Scientist: The target is an orphan protein from Pseudomonadota.

Target sequence: MKLINSVIYSSFISYLFISATQAAADPICDVTAQSFAHIQQRHCTAGVQASQFLPQYCATIQDAQQFCEQVQNATNKSRTVQPDSRIRYDANLGMVVGTQQEKCARLIIKPNGEVVTQFPELNGAPGNCF

Starting binder: QQQQELERLARELQQLIDRKARRYARQQNYTAFQQYDIEEDLGHARYYLQKGRRAGDPDRARAYYEKGLKILRQAQ

The predicted pose of the binder on its target:
Amino acid sequence: MKLINSVIYSSFISYLFISATQAAADPICDVTAQSFAHIQQRHCTAGVQASQFLPQYCATIQDAQQFCEQVQNATNKSRTVQPDSRIRYDANLGMVVGTQQEKCARLIIKPNGEVVTQFPELNGAPGNCF
Amino acid sequence: QQQQELERLARELQQLIDRKARRYARQQNYTAFQQYDIEEDLGHARYYLQKGRRAGDPDRARAYYEKGLKILRQAQ
């Protein structure tokens, strides 16, 4: 009867493992024409005081799309679900991405994956980059 | 004189941070873009206030305070 207990235990562990590890993956970020225009105007425009991307990260919508995927795929990141269900990523990308030598970035997506914004983030800013 | 000017800049930046934070907290018709832009601007202004207070060099402290002020004055 020892084998029956082992099978039950194995089934229970598999069930718990599925429950613990099968939380829905975040949707792949999606830079829309509207969000790209916003990102470009605020973070890729000379004279604007907000943080500024190096040009290769926002010259085209494809550049912005590749960047948000880099943030989502970064191993050195934190993830916060906001009260309105938006998902915030704060990532240390290990390379300079902004004109003030920023190596970190913040990405905010809606639950459906739509990008709200992304920008270079200051290293060592409180709560922002590790 | 330089110390008094630095103290004035720090107070001005702190006051502007507090006013914009209170306005943001009371206003409810912001778009999602506006919400994150305001939160970003406040966060960076607080960062520069902190950097200015910790700077040992008065010229660097002034530059930090002035950057924080520029961010918030340009912000809506």

All structures and effects here are predictions, and none rests on a measurement.

Would the E40Q/I71L mutant be a stronger or a weaker candidate for binding?

Colleague: Much stronger, the predictions suggest, so it becomes the running best. On the binder's second helix, E40 forms a salt bridge with the target's R42. Q40 trades this for hydrogen bonds to R42 and S51, and still rests against F119. On the third helix, L71 packs against the target's Q49, which I71 only grazes. Either replacement could account for the gain.

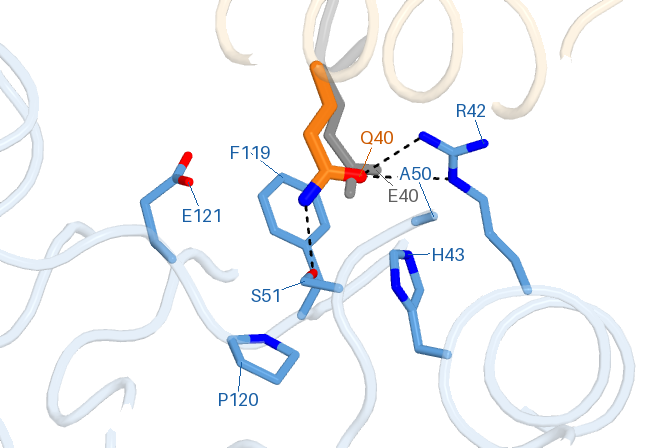
E40Q near the target's R42, S51 and F119, with the old side chain gray, the new one orange and target residues blue. These views use one predicted model apiece and draw its polar contacts as dashes; the text counts only contacts that most of the models share.

Scientist: Relative to the running best, would F33M/L71N be expected to raise or lower binding?

Colleague: Lower it sharply, most likely. F33, on the second helix, lies against the target's Q34, H38 and V116, and L71 against its Q49. With a flexible methionine and a polar asparagine there, no reliable binding arrangement emerges. The two effects can't be separated, and neither replacement is kept.

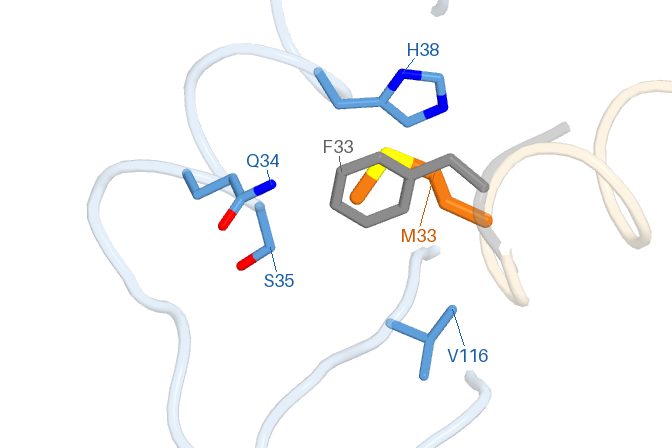
F33M beside the target's Q34, H38 and V116.

Scientist: How would you describe the impact of G43E?

Colleague: Negative for predicted binding, so glycine stays. G43, on the second helix, has no consistent contact with the target. Glutamate gains a salt bridge to the target's R106, but the binder's neighbouring H44 loses its packing against L122. Perhaps the added side chain shifts the fit at a cost the new charge pair can't repay.

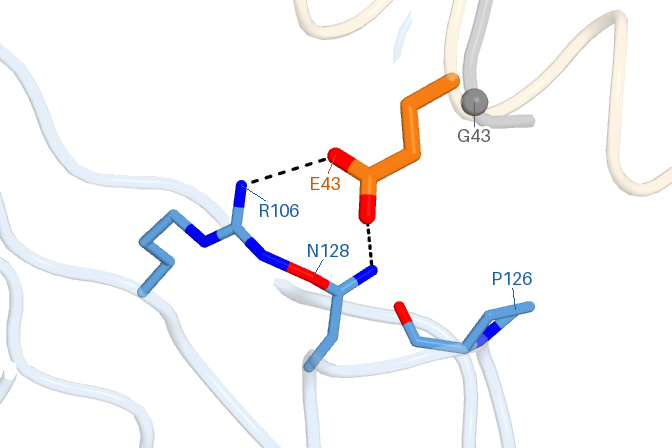
G43E with the target's R106, P126 and N128.

Scientist: How does F33R/Y47V change binding?

Colleague: It is predicted to erode binding badly, and is dropped. Arginine brings a charge to where F33 meets the target's H38 and V116. Further along that helix, valine offers less reach than Y47, which leans on the target's L122. The mutant finds no dependable fit, and either change could be responsible.

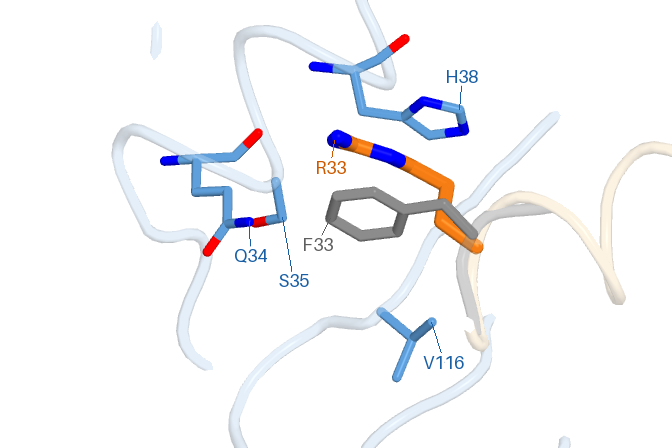
F33R laid onto the earlier design's pose, near the target's Q34, H38 and V116.

Scientist: True or false: the L71A mutant binds less tightly than the running best.

Colleague: True, and by a wide margin in the prediction. This replacement alone leaves the binder's placement uncertain. Alanine is probably too short to cover the target's Q49 as leucine does, and it may also support the binder's own helices less well. L71 stays.

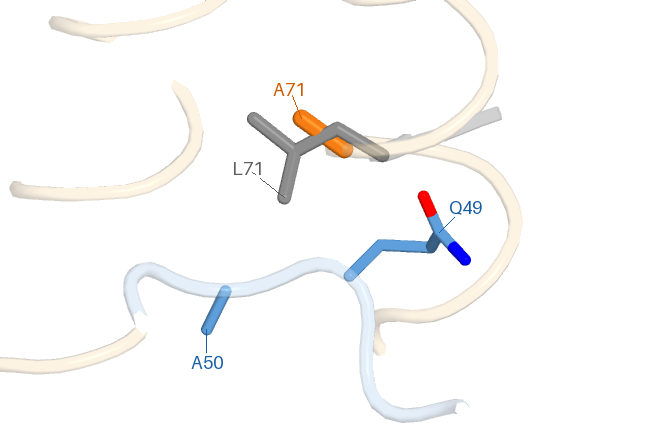
L71A laid onto the earlier design's pose, beside the target's Q49 and A50.

Scientist: Assume D37Q is introduced. Is binding predicted to drop?

Colleague: Yes, steeply, so it is set aside. D37, on the second helix, hydrogen-bonds to the target's H38 and holds R42 through a salt bridge, packing and a backbone hydrogen bond. Glutamine is longer and uncharged, and no convincing complex forms with it. I infer that this spot suits a short, acidic side chain.

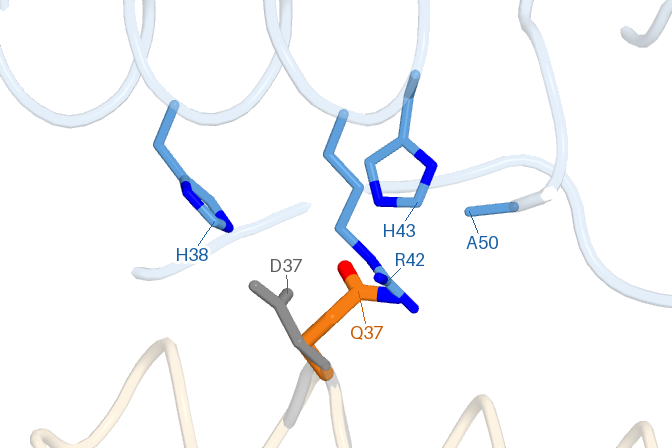
D37Q laid onto the earlier design's pose, near the target's H38 and R42.

Scientist: Would Y48M/L71F make a stronger or a weaker candidate?

Colleague: Far weaker, it seems from the modelling. The binder's Y48 packs against the target's L122, and L71 against Q49. The mutant removes a ring from the first site and adds one at the second, and has no clear placement. Staying hydrophobic is apparently not enough, though I can't single out either change. Both are discarded.

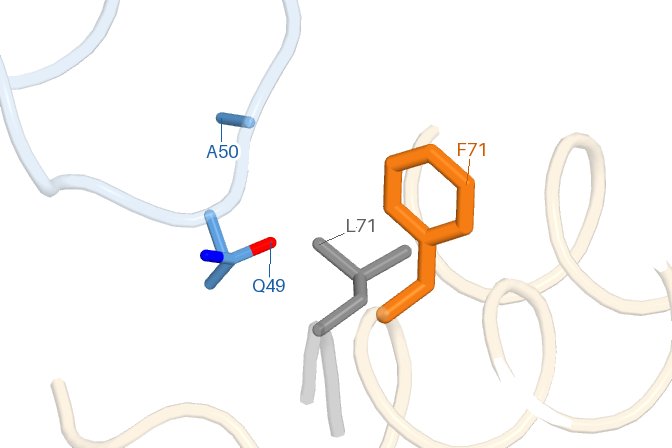
L71F beside the target's Q49 and A50.

Scientist: Should Q40E/Y48H raise or lower binding?

Colleague: Lower it greatly, by prediction, so the running best stands. Position 40 reverts to glutamate, which unlike glutamine cannot donate a side-chain hydrogen bond near the target's R42 and S51. Histidine offers the target's L122 a smaller, more polar ring than Y48. Either may contribute, but the mutant docks too uncertainly to show new contacts.

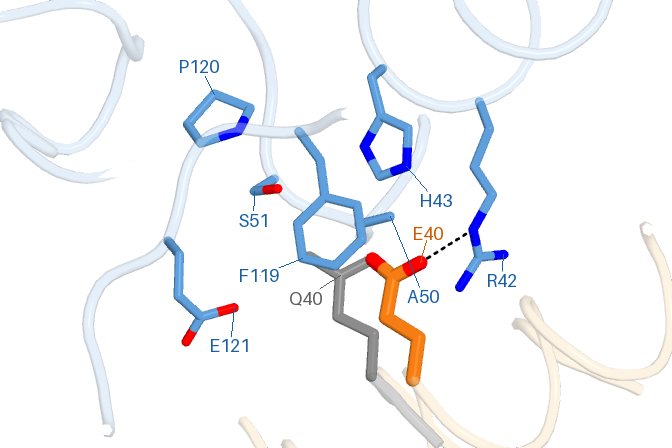
Q40E among the target's R42, S51 and F119.

Scientist: What impact does F33Q/K67R have?

Colleague: A positive one on predicted binding, and both replacements are carried forward. Q33 keeps phenylalanine's packing against the target's H38 and V116, gives up that against Q34, and adds a hydrogen bond to the backbone of V116. On the third helix, lysine and arginine at 67 both merely brush the target's Q100. The contacts point toward Q33, but the pair doesn't isolate it.

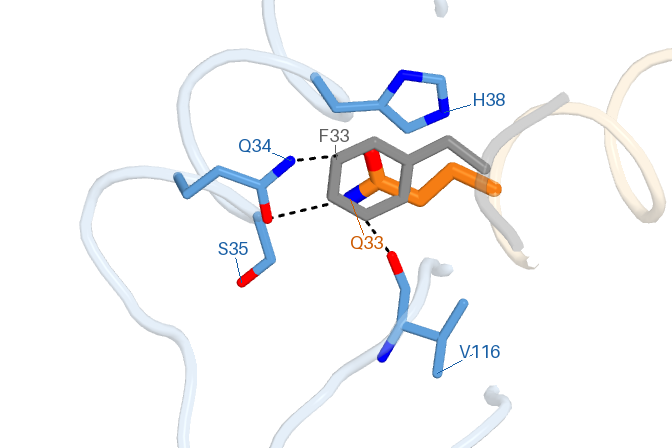
F33Q with the target's Q34, H38 and V116.

Scientist: Briefly, what does Q33N do to binding?

Colleague: It erodes predicted binding severely, so Q33 remains. Asparagine has the same amide on a side chain one carbon shorter, yet the binder no longer settles into a credible position. Presumably the amide needs glutamine's reach to meet the backbone of the target's V116 while the rest packs against H38 and V116.

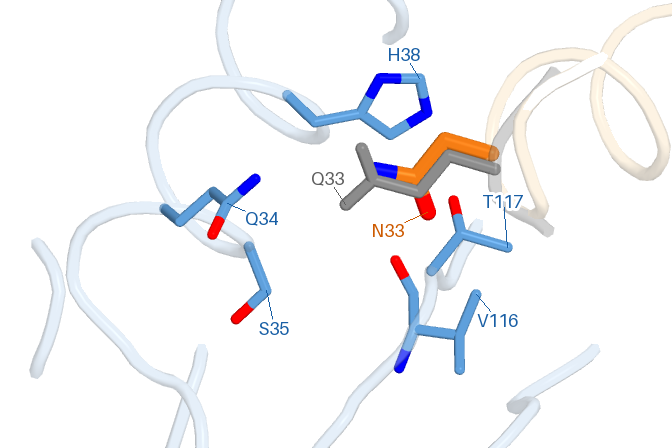
Q33N near the target's H38, V116 and T117.

Scientist: True or false: Y47F/L71F binds less tightly than the running best.

Colleague: True, as modelled, and it is not kept. F47 packs against the target's L122 and A125 just as tyrosine does, and F71 touches A50 as well as Q49. However, the binder's Q74 loses its hydrogen bond to the backbone of the target's G47. The bulkier F71 may nudge the third helix, although the missing hydroxyl at 47 could also matter.

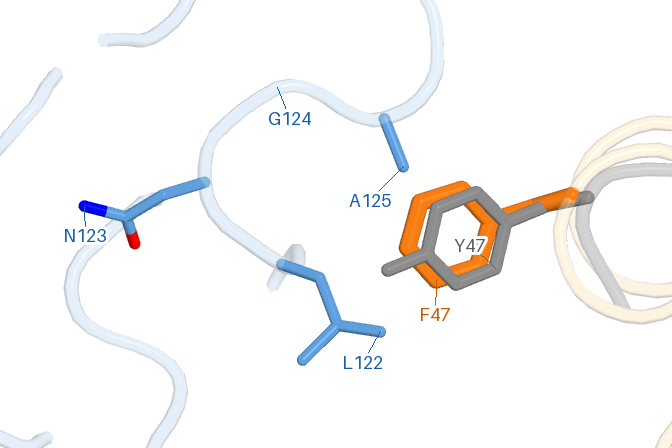
Y47F beside the target's L122, N123 and A125.

Scientist: With Q33Y/D37F, is binding predicted to drop?

Colleague: Yes, heavily, and the running best is unchanged. Two large rings replace the amide that bonds to the target's V116 backbone and the acid that engages H38 and R42. No trustworthy complex results. Since position 33 accommodates phenylalanine in earlier designs, I suspect the loss of D37 more, but that is an inference.

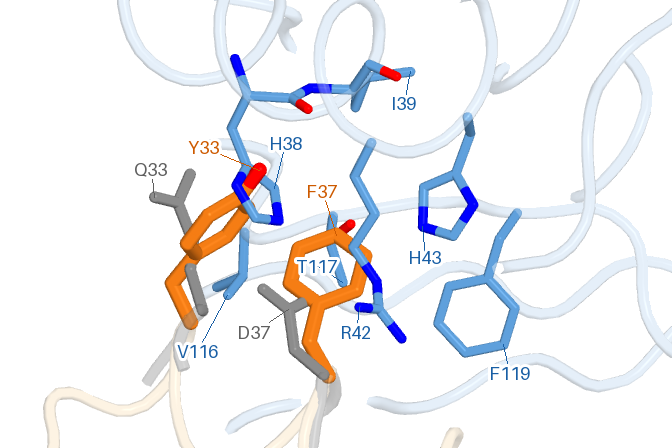
D37F and Q33Y laid onto the earlier design's pose, near the target's H38, R42, V116 and F119.

Scientist: Is D18N/K70F a stronger or a weaker candidate?

Colleague: Much weaker in the prediction, with no well-defined docking, so it is dropped. D18, on the first helix, makes no lasting target contact, while K70, on the third, lies against the target's Q49. A rigid ring may suit that spot less than lysine's flexible chain, but D18N could instead disturb the binder's own fold.

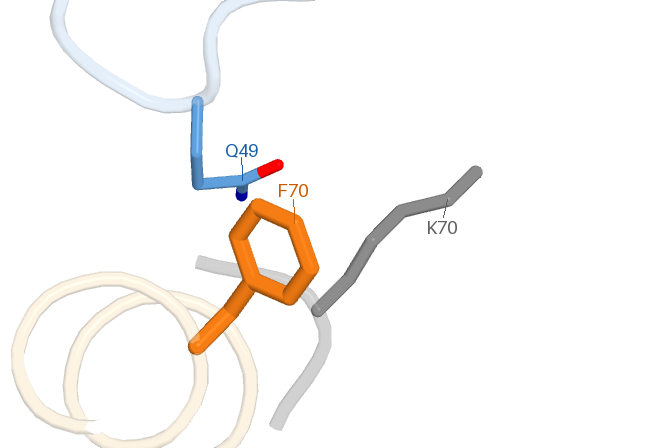
K70F next to the target's Q49.

Scientist: Would you expect D37S/K70R to raise or lower binding?

Colleague: Lower it a great deal, most likely, and neither is retained. Serine cannot reproduce D37's salt bridge with the target's R42. Arginine keeps K70's charge but puts a broader tip beside the target's Q49. The mutant's position is unresolved, which fits a need for aspartate at 37 without telling us about R70 alone.

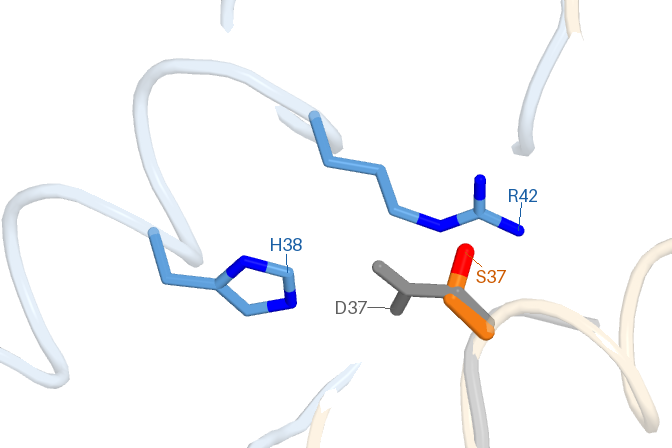
D37S laid onto the earlier design's pose, beside the target's H38 and R42.

Scientist: How would you describe the effect of Y47E?

Colleague: Strongly negative for computed binding, so tyrosine stays. Its ring covers the target's L122 and A125, both nonpolar. Glutamate puts a charge there, and no reliable fit remains. That patch probably favors a broad hydrophobic partner.

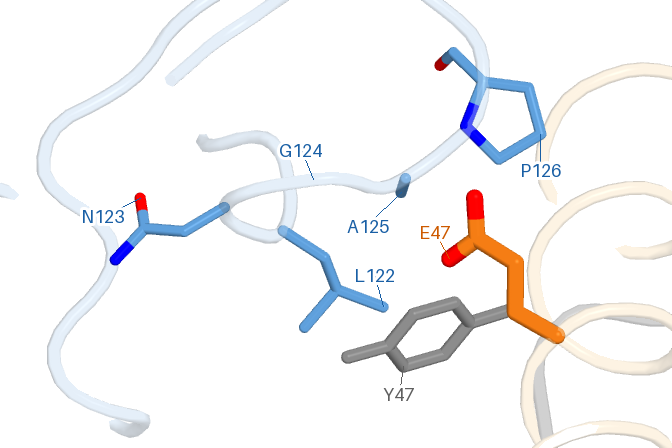
Y47E laid onto the earlier design's pose, near the target's L122, A125 and P126.

Scientist: In short, how does D41E change binding?

Colleague: It is expected to weaken binding drastically, and is not adopted. D41, one helical turn from D37, also forms a salt bridge with the target's R42. Glutamate preserves the charge and adds just one carbon, yet the placement becomes uncertain. The acid's exact position seems to matter.

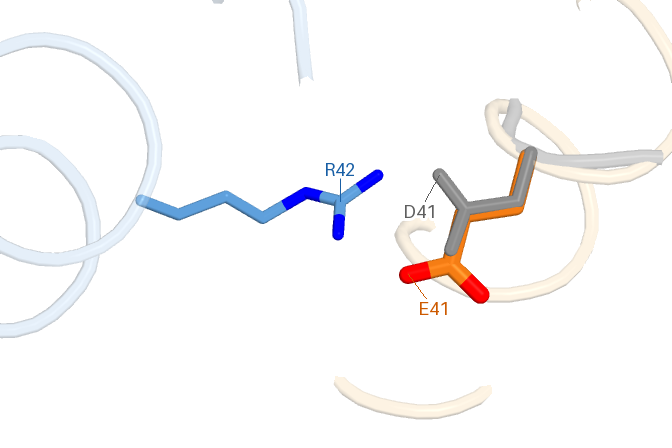
D41E laid onto the earlier design's pose, beside the target's R42.

Scientist: True or false: Y36E binds less tightly than the running best.

Colleague: False; it is predicted to bind more tightly and becomes the running best. Y36, on the second helix, hydrogen-bonds to the target's Q82 and R86 and packs against both, along with I108, V116 and T117. E36 keeps the Q82 bond and the packing on R86, I108 and T117, and forms a salt bridge with R86. The binder's A32 also gains a backbone hydrogen bond to R86 and nestles against R86 and V116. A smaller, charge-matched side chain may let the helix sit closer.

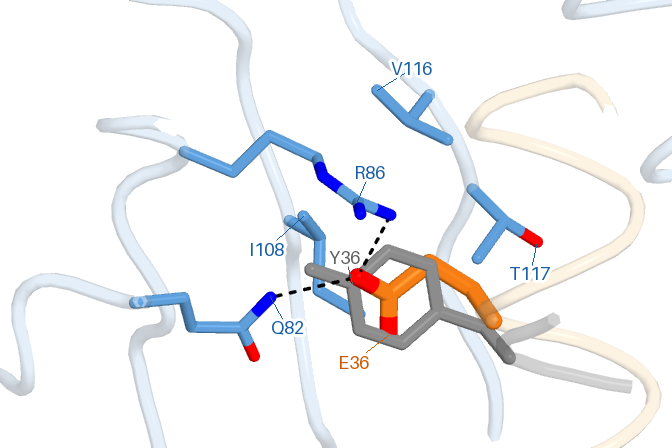
Y36E among the target's Q82, R86, I108, V116 and T117.

Scientist: Which design comes out best overall?

Colleague: The one carrying F33Q/Y36E/E40Q/K67R/I71L. It is predicted to bind far better than the start, with a confidently modelled interface.

Final binder: QQQQELERLARELQQLIDRKARRYARQQNYTAQQQEDIEQDLGHARYYLQKGRRAGDPDRARAYYERGLKLLRQAQ

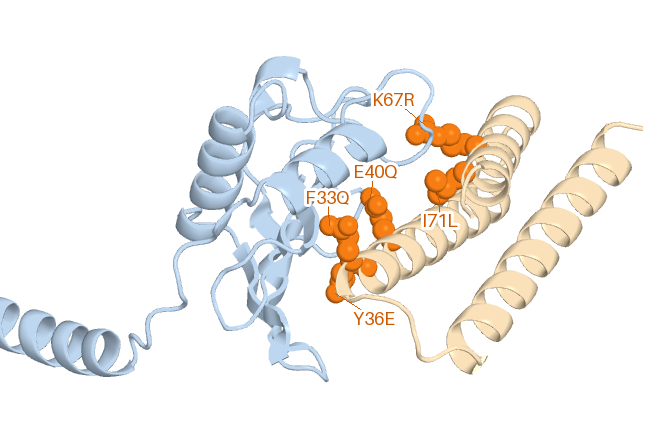
The whole final complex, with the target pale blue, the binder pale orange and side chains that differ from the start as orange spheres.

Scientist: So what does this target want from a binder?

Colleague: The predictions favor a second helix with precisely placed polar groups. Short acids at 37 and 41 hold the target's R42, and glutamate at 36 pairs with its R86, helped by the binder's A32 and Q35. Glutamine at 33 reaches the target's V116 backbone, and glutamine at 40 links R42 and S51, though both arrive alongside other replacements. Further on, the binder's H44 bonds to the target's E121, and its Y47 and Y48 cover L122. On the third helix, K70, a medium-sized leucine at 71 and Q74 gather around the target's Q49.

The predictions argue against removing the acid at 37, lengthening it at 41, shortening the amide at 33, shrinking 71 to alanine, or putting glutamate at 43 or 47. A new salt bridge seems to pay only when the surrounding fit survives.